# Shaping a minibinder for a water stress and hypersensitive response domain protein

The target is a water stress and hypersensitive response domain-containing protein from Gammaproteobacteria, possibly just one domain of it.

Target sequence: MDLDHADPSSSQPPVRPRLRDRLRDRGIGLVRRFIKTPDISITDLKLRQMSLMEQRGALSIRLHNPNRIALGVRAFRYRVEMSGQRFAKGQAEEPFRIPARDATTFDVDVRLSMLKLAGSLVSALLAPRPTLQYRITGEIELALPWLPPIPFSHTGQVDLERLGERR

Starting minibinder, 63 residues: MDLTVNISDATVRRVVRRARRRGRRRARRAGRYQPPDVLSPEAVIEAIIELFFIFPDELAKAA

This is the structural model for those sequences.
Amino acid sequence: MDLDHADPSSSQPPVRPRLRDRLRDRGIGLVRRFIKTPDISITDLKLRQMSLMEQRGALSIRLHNPNRIALGVRAFRYRVEMSGQRFAKGQAEEPFRIPARDATTFDVDVRLSMLKLAGSLVSALLAPRPTLQYRITGEIELALPWLPPIPFSHTGQVDLERLGERR
Amino acid sequence: MDLTVNISDATVRRVVRRARRRGRRRARRAGRYQPPDVLSPEAVIEAIIELFFIFPDELAKAA
């Protein structure tokens, strides 16, 4: 009886990760070069509750995995700053997987501060160029035990003059 | 006293749809392709700012 076939469970701790004592730093660097970061896009914004003291909503986030292997995501976190002040933050509540060359959509909780937004808007409107600078930072933690969290960031600005013209 | 206002789903969707269109026009002018169902980070922030200005009007209607 010839039942020589690979055990699926035998693929956990392969011999190469066992070389981690000598190749860990170099191996991690090589994996980061060949594993492409998932593409992040926002597909929706929902508002659940709005009051003077508390604003809660959800962002629908789509992560696209351009890699040929499925990726586990252990954690996804983000923060938004406007004019140097933290305005919003959120995170995925549970780990999830992104199939190879496919996308996964999930909602993240959003907590907003309208008081901080109002302060930032007043400051920006008093400036000679009424723009609002923003910065989004976060981390994606993949389910690859030797890979540190992958940071992401995005900076931009909103032209408040154009936005107000639609009144 | 904390006052809660329910902005209608239709209003939120309209604001988001407008922001999505602005984002697509912005990407086109910059020579970038943006899928039609994507909402750029700038567009999200614009939508939030627009909803902030709608809040006082919705509060007045609820009173």

The site is a largely hydrophobic surface formed by the target's strands (I42, L45, F87, Y134, V158), helices (M114, L121, L163) and the stretch from M50 to L52. The binder meets it with an N-terminal loop, an arginine-rich first helix, a connecting loop and a second helix.

All structures and binding effects here are computed and would need confirming by experiment. Each mutant is built from, and compared with, the best design so far, called the template.

## 1. Position 22

With R to I at position 22, the mutant is a far poorer predicted binder. In the template, R22 of the first helix lies near the target's R166. Removing a like charge might seem helpful, yet the mutant has no reliably modelled complex, and the old contact does not explain why.

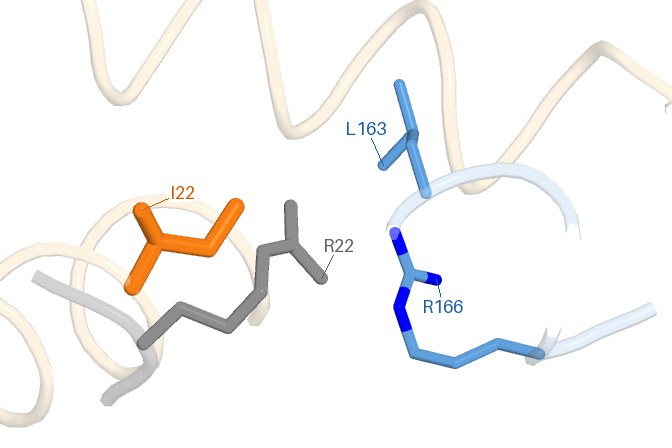
R to I at position 22, overlaid on the template's pose near target L163 and R166, with the old side chain gray, the new one orange and target residues blue. These views use one predicted model apiece and draw its polar contacts as dashes; some don't hold up in repeat predictions, and the text doesn't count them.

## 2. Positions 49 and 51

Combining I to V at position 49 with L to A at position 51 sharply decreases predicted affinity. In the second helix, I49 rests against the target's L121, V158 and L163, while L51 only grazes target M50. The mutant's placement is uncertain. Both substitutions remove hydrophobic bulk, plausibly underfilling the interface, but their effects cannot be separated.

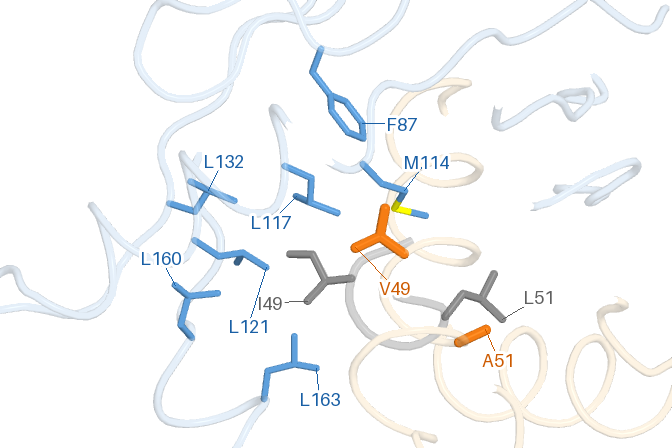
I to V at position 49 and L to A at position 51, overlaid on the template's pose among target residues including L121 and L163.

## 3. Position 13

The mutant with R to E at position 13 ranks far worse and has no dependable docked structure. R13, in the first helix, makes no lasting contact with the target, so contacts offer no explanation for the cost of reversing its charge.

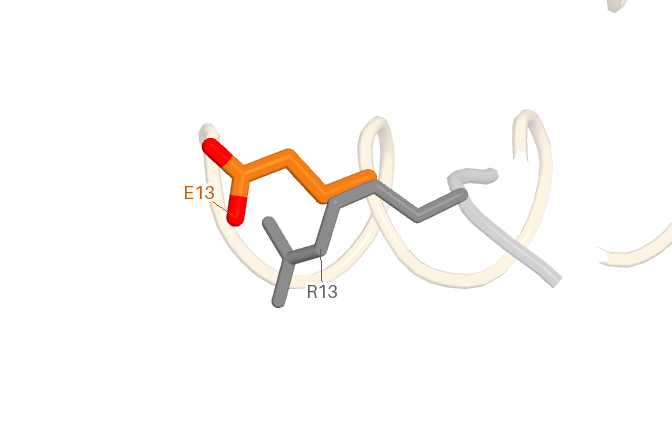
R to E at position 13, overlaid on the template's pose, with no target residue close enough to draw.

## 4. Position 55

Predicted affinity decreases steeply with F to T at position 55. F55, late in the second helix, lies against the target's M50, S51 and L52. The mutant cannot be placed with confidence, perhaps because small, polar threonine covers this greasy patch poorly.

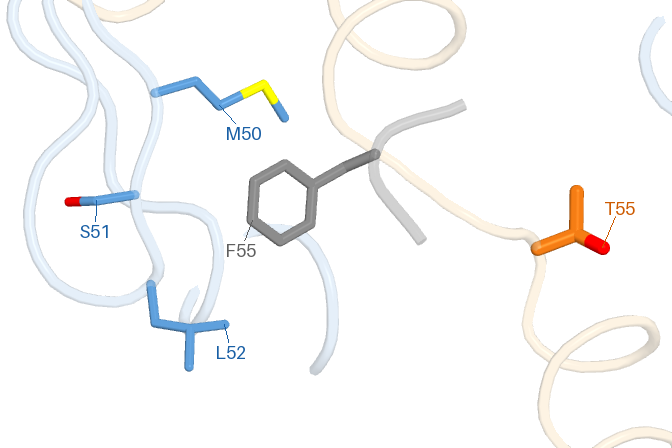
F to T at position 55, overlaid on the template's pose beside target M50, S51 and L52.

## 5. Positions 42 and 53

E to D at position 42, together with F to V at position 53, gives a much poorer predicted binder. Both sit in the second helix. E42 leans on the target's Y134 and hydrogen-bonds to it through the backbone, whereas F53 has no stable partner on the target. No trustworthy complex emerges. Both new residues favor helices less, but either could be responsible.

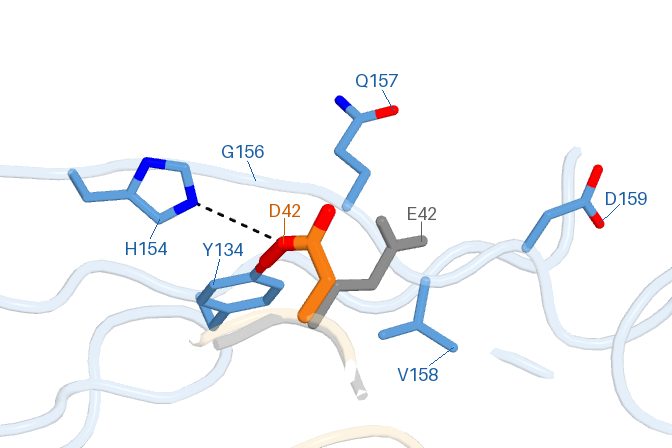
E to D at position 42, with target residues including Y134, H154 and V158.

## 6. Position 46

With E to Y at position 46, the design ranks much worse. E46 of the second helix lies against the target's V158, presumably through the nonpolar stem of its side chain. A rigid ring may not fit there, though the mutant's pose is too uncertain to tell.

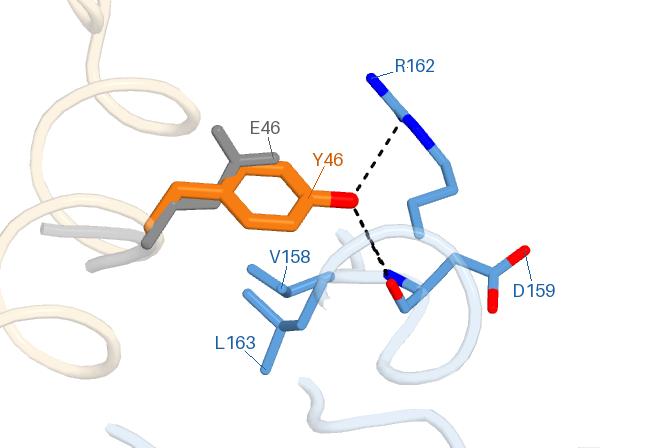
E to Y at position 46, with target V158, D159, R162 and L163.

## 7. Position 46

E to R at position 46 also greatly decreases predicted affinity, leaving no reliable pose. Arginine has a flexible stem that could cover target V158, so a stem alone seems insufficient. Glutamate's size or negative charge may matter too.

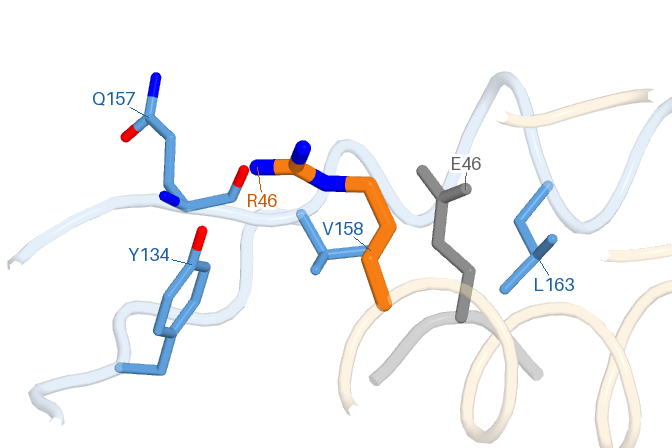
E to R at position 46, overlaid on the template's pose near target Y134, Q157, V158 and L163.

## 8. Position 55

F to I at position 55 makes a better predicted binder, which becomes the template. Isoleucine keeps the contact with target M50 and gives up those with S51 and L52. Elsewhere, binder R22 no longer sits close to target R166. Since threonine is also β-branched, the contrast suggests that this position needs hydrophobic bulk but no aromatic ring.

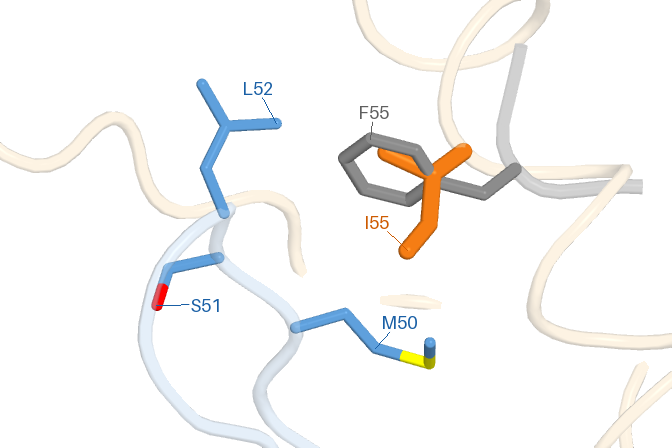
F to I at position 55, beside target M50, S51 and L52.

## 9. Position 43

Predicted affinity decreases greatly with A to G at position 43. Neither residue steadily touches the target, yet binder V16 loses target L45 and binder I48 loses target L112. Glycine's flexibility may loosen the second helix and disturb packing at a distance.

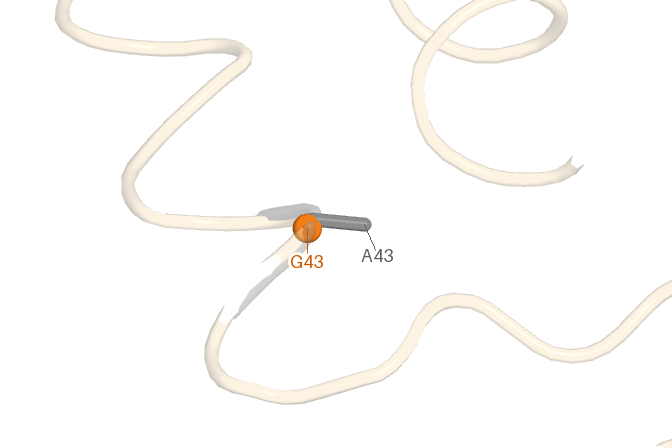
A to G at position 43, with no target residue close enough to draw.

## 10. Position 44

The mutant carrying V to M at position 44 ranks far worse. V44, in the second helix, nestles against the target's I42. With methionine the binding arrangement is unresolved, and a longer side chain may simply crowd a snug spot.

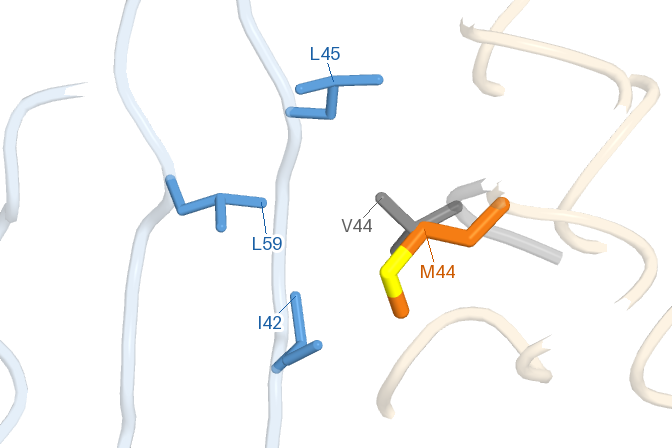
V to M at position 44, overlaid on the template's pose near target I42, L45 and L59.

## 11. Position 7

I to R at position 7 leaves predicted affinity about the same, so the template stays. I7, in the N-terminal loop, touches target M50. Arginine finds no consistent partner, and the backbone hydrogen bond between binder V5 and target M50 also disappears. These contacts appear dispensable here.

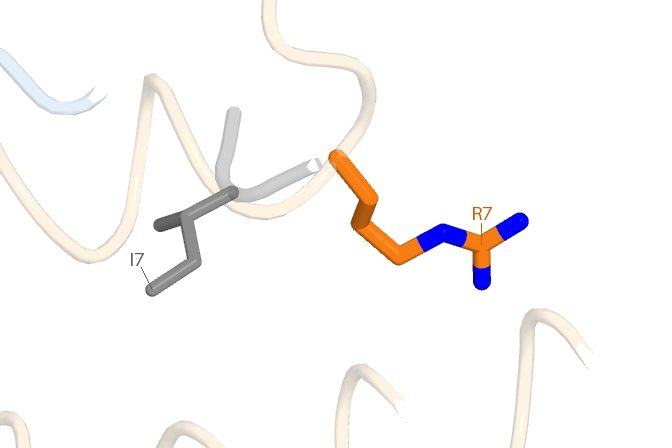
I to R at position 7, with the old binder overlaid on the new pose and no target residue close enough to draw.

## 12. Positions 37 and 50

Pairing D to N at position 37 with E to R at position 50 gives a poorer predicted binder. D37, in the connecting loop, forms a salt bridge with target R62, whereas neutral asparagine merely brushes target I42 and T43. In the second helix, E50 hardly reaches target L163, while R50 lies against it and hydrogen-bonds to the backbone of target R162. The lost salt bridge may outweigh these gains, but neither substitution is tested alone.

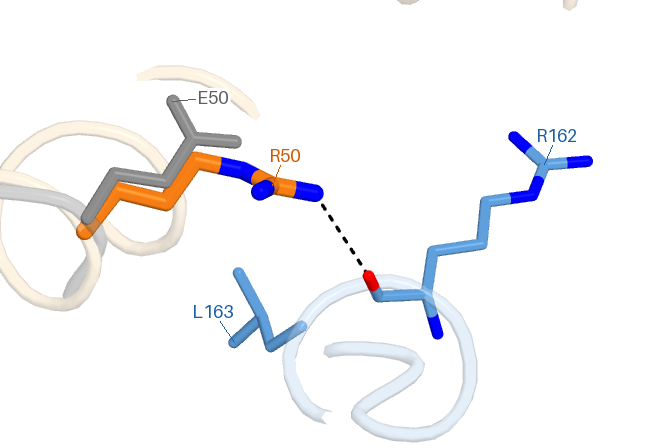
E to R at position 50, beside target R162 and L163.

## 13. Position 7

With I to W at position 7, the mutant ranks about level with the template and is not kept. Tryptophan extends the contact from target M50 to L47, R48, Q55 and M114, and its backbone hydrogen-bonds to that of target R48. Binder V5 also gains packing against target M50. As with arginine, changing this residue's contacts makes little difference, suggesting a tolerant position.

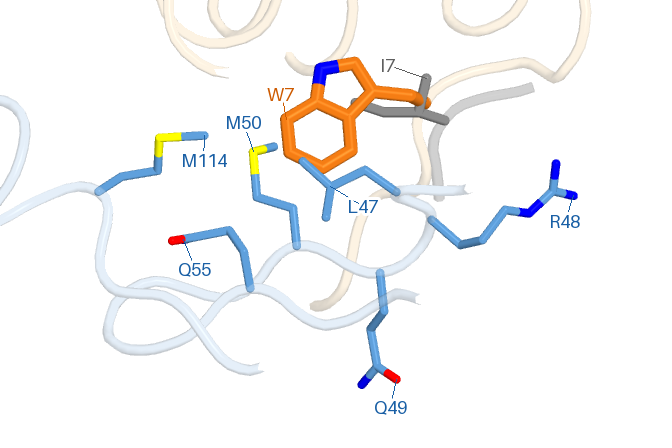
I to W at position 7, among target residues including L47, R48, M50 and M114.

## 14. Positions 21 and 39

R to M at position 21 plus L to R at position 39 sharply decreases predicted affinity. R21, in the first helix, has no persistent target contact. L39, in the connecting loop, pairs its backbone with target I42 and rests its side chain on target I42 and D44. The mutant lacks a credible pose. Losing leucine's fit is a plausible cause, though position 21 may contribute.

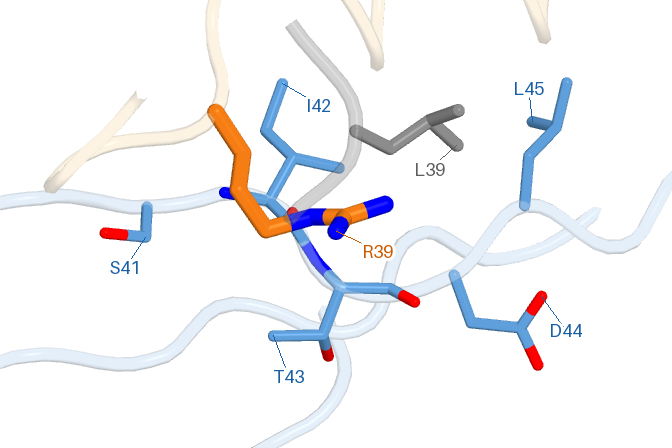
L to R at position 39, overlaid on the template's pose along target S41 to L45.

## 15. Positions 39 and 46

The mutant with L to M at position 39 and E to D at position 46 ranks far worse. In the template, L39 holds the target's strand at I42 and D44, and E46 reaches target V158 and L163. Both substitutions preserve general chemistry, yet the complex can no longer be modelled confidently. Exact shape may matter at either position or both.

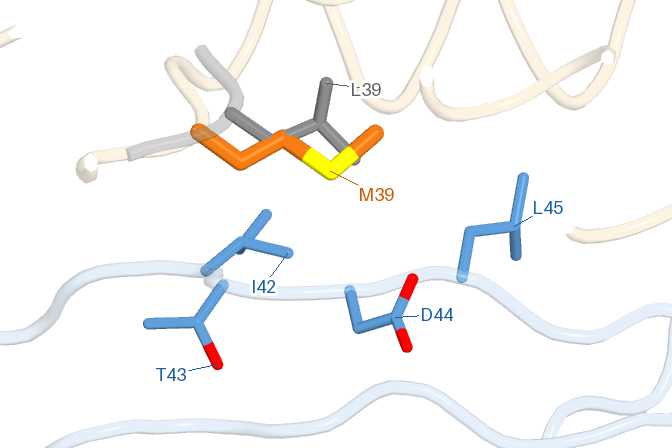
L to M at position 39, overlaid on the template's pose along target I42 to L45.

## 16. Position 56

Predicted affinity increases with P to M at position 56, and this mutant becomes the template. P56 has no steady contact, and methionine only skims target L52. So light a touch explains little. Replacing proline, which cannot donate a backbone hydrogen bond, may instead steady this end of the second helix.

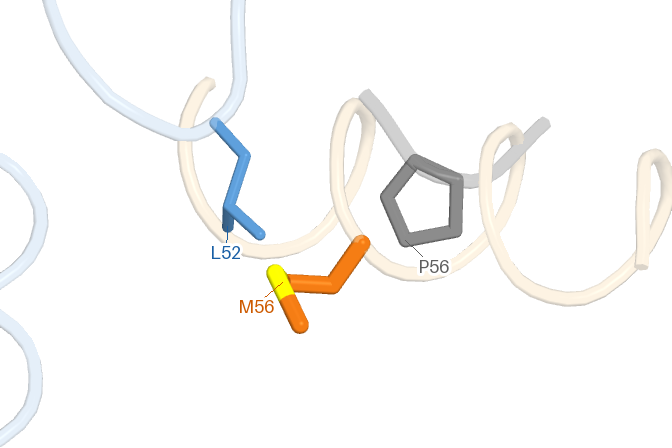
P to M at position 56, beside target L52.

## 17. Position 34

Q to L at position 34 leaves the ranking essentially unchanged and is not carried forward. Neither side chain engages the target from this part of the connecting loop. Binder V38 gains a contact with target S41, with no evident benefit.

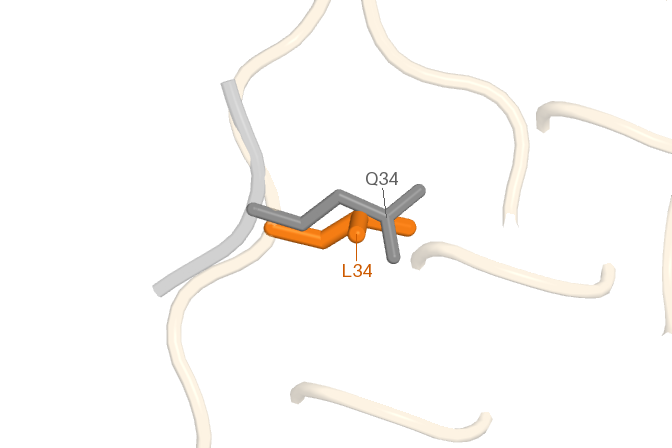
Q to L at position 34, with no target residue close enough to draw.

## 18. Positions 6 and 55

N to P at position 6 with I to M at position 55 yields a better predicted binder and a new template. Position 6 makes no steady contact before or after, while position 55 trades target M50 for M114. Binder V5 gains target S51, but binder I45 loses target M82 and binder F52 loses target L117. Proline may stiffen the N-terminal loop, and flexible methionine may suit the hydrophobic patch, but the credit cannot be divided.

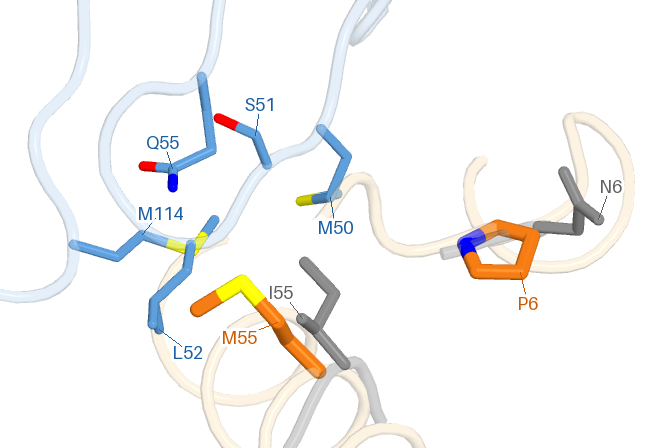
I to M at position 55 and N to P at position 6, with target M50, S51, L52, Q55 and M114.

## 19. Position 52

With F to M at position 52, predicted affinity is much the same, and the template is retained. F52, in the second helix, lies against target M114, A118 and L121. Methionine keeps these and adds L117, while binder I48 loses target F87. Either large hydrophobic side chain seems able to cover this target helix.

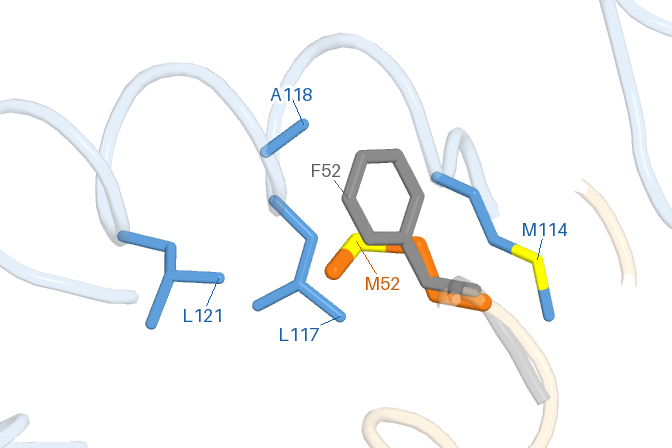
F to M at position 52, against target M114, L117, A118 and L121.

## What the target wants from a binder

The best design is mutant 18, which ranks far better than the start and has a confidently predicted interface. It carries N to P at position 6, F to M at position 55 (by way of I) and P to M at position 56.

Final sequence: MDLTVPISDATVRRVVRRARRRGRRRARRAGRYQPPDVLSPEAVIEAIIELFFIMMDELAKAA

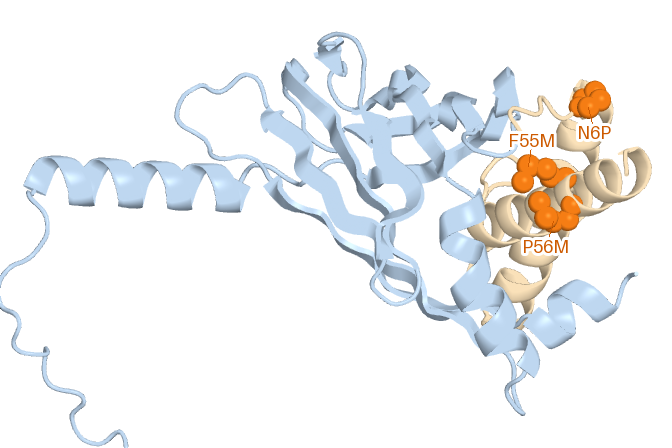
The final complex, with the target pale blue, the binder pale orange and side chains that differ from the start as orange spheres.

The predictions favor a hydrophobic face on the binder's second helix: compact V44 against target I42, I45 against target Y134 and V158, I48 against target F87 and L112, and I49 against target L121, L160 and L163. Binder positions 45 and 48 are never varied, so their role is inferred from contacts. Position 52 accepts phenylalanine or methionine, position 55 favors a sizeable nonaromatic hydrophobic residue, and position 56 prefers methionine to proline.

Around this face, the predictions favor keeping binder E46 over target V158 and L163. They also support keeping L39 on the target's strand, D37 paired with target R62 and E42 beside target Y134, although these are changed only in double mutants. Binder positions 7 and 34 tolerate the substitutions tried, and extra contacts at position 7 bring no predicted gain.

The changes to avoid are threonine at binder position 55, glycine at 43, methionine at 44, and tyrosine or arginine at 46. Replacing binder R13 with glutamate or R22 with isoleucine is also strongly disfavored, for reasons the contacts do not reveal.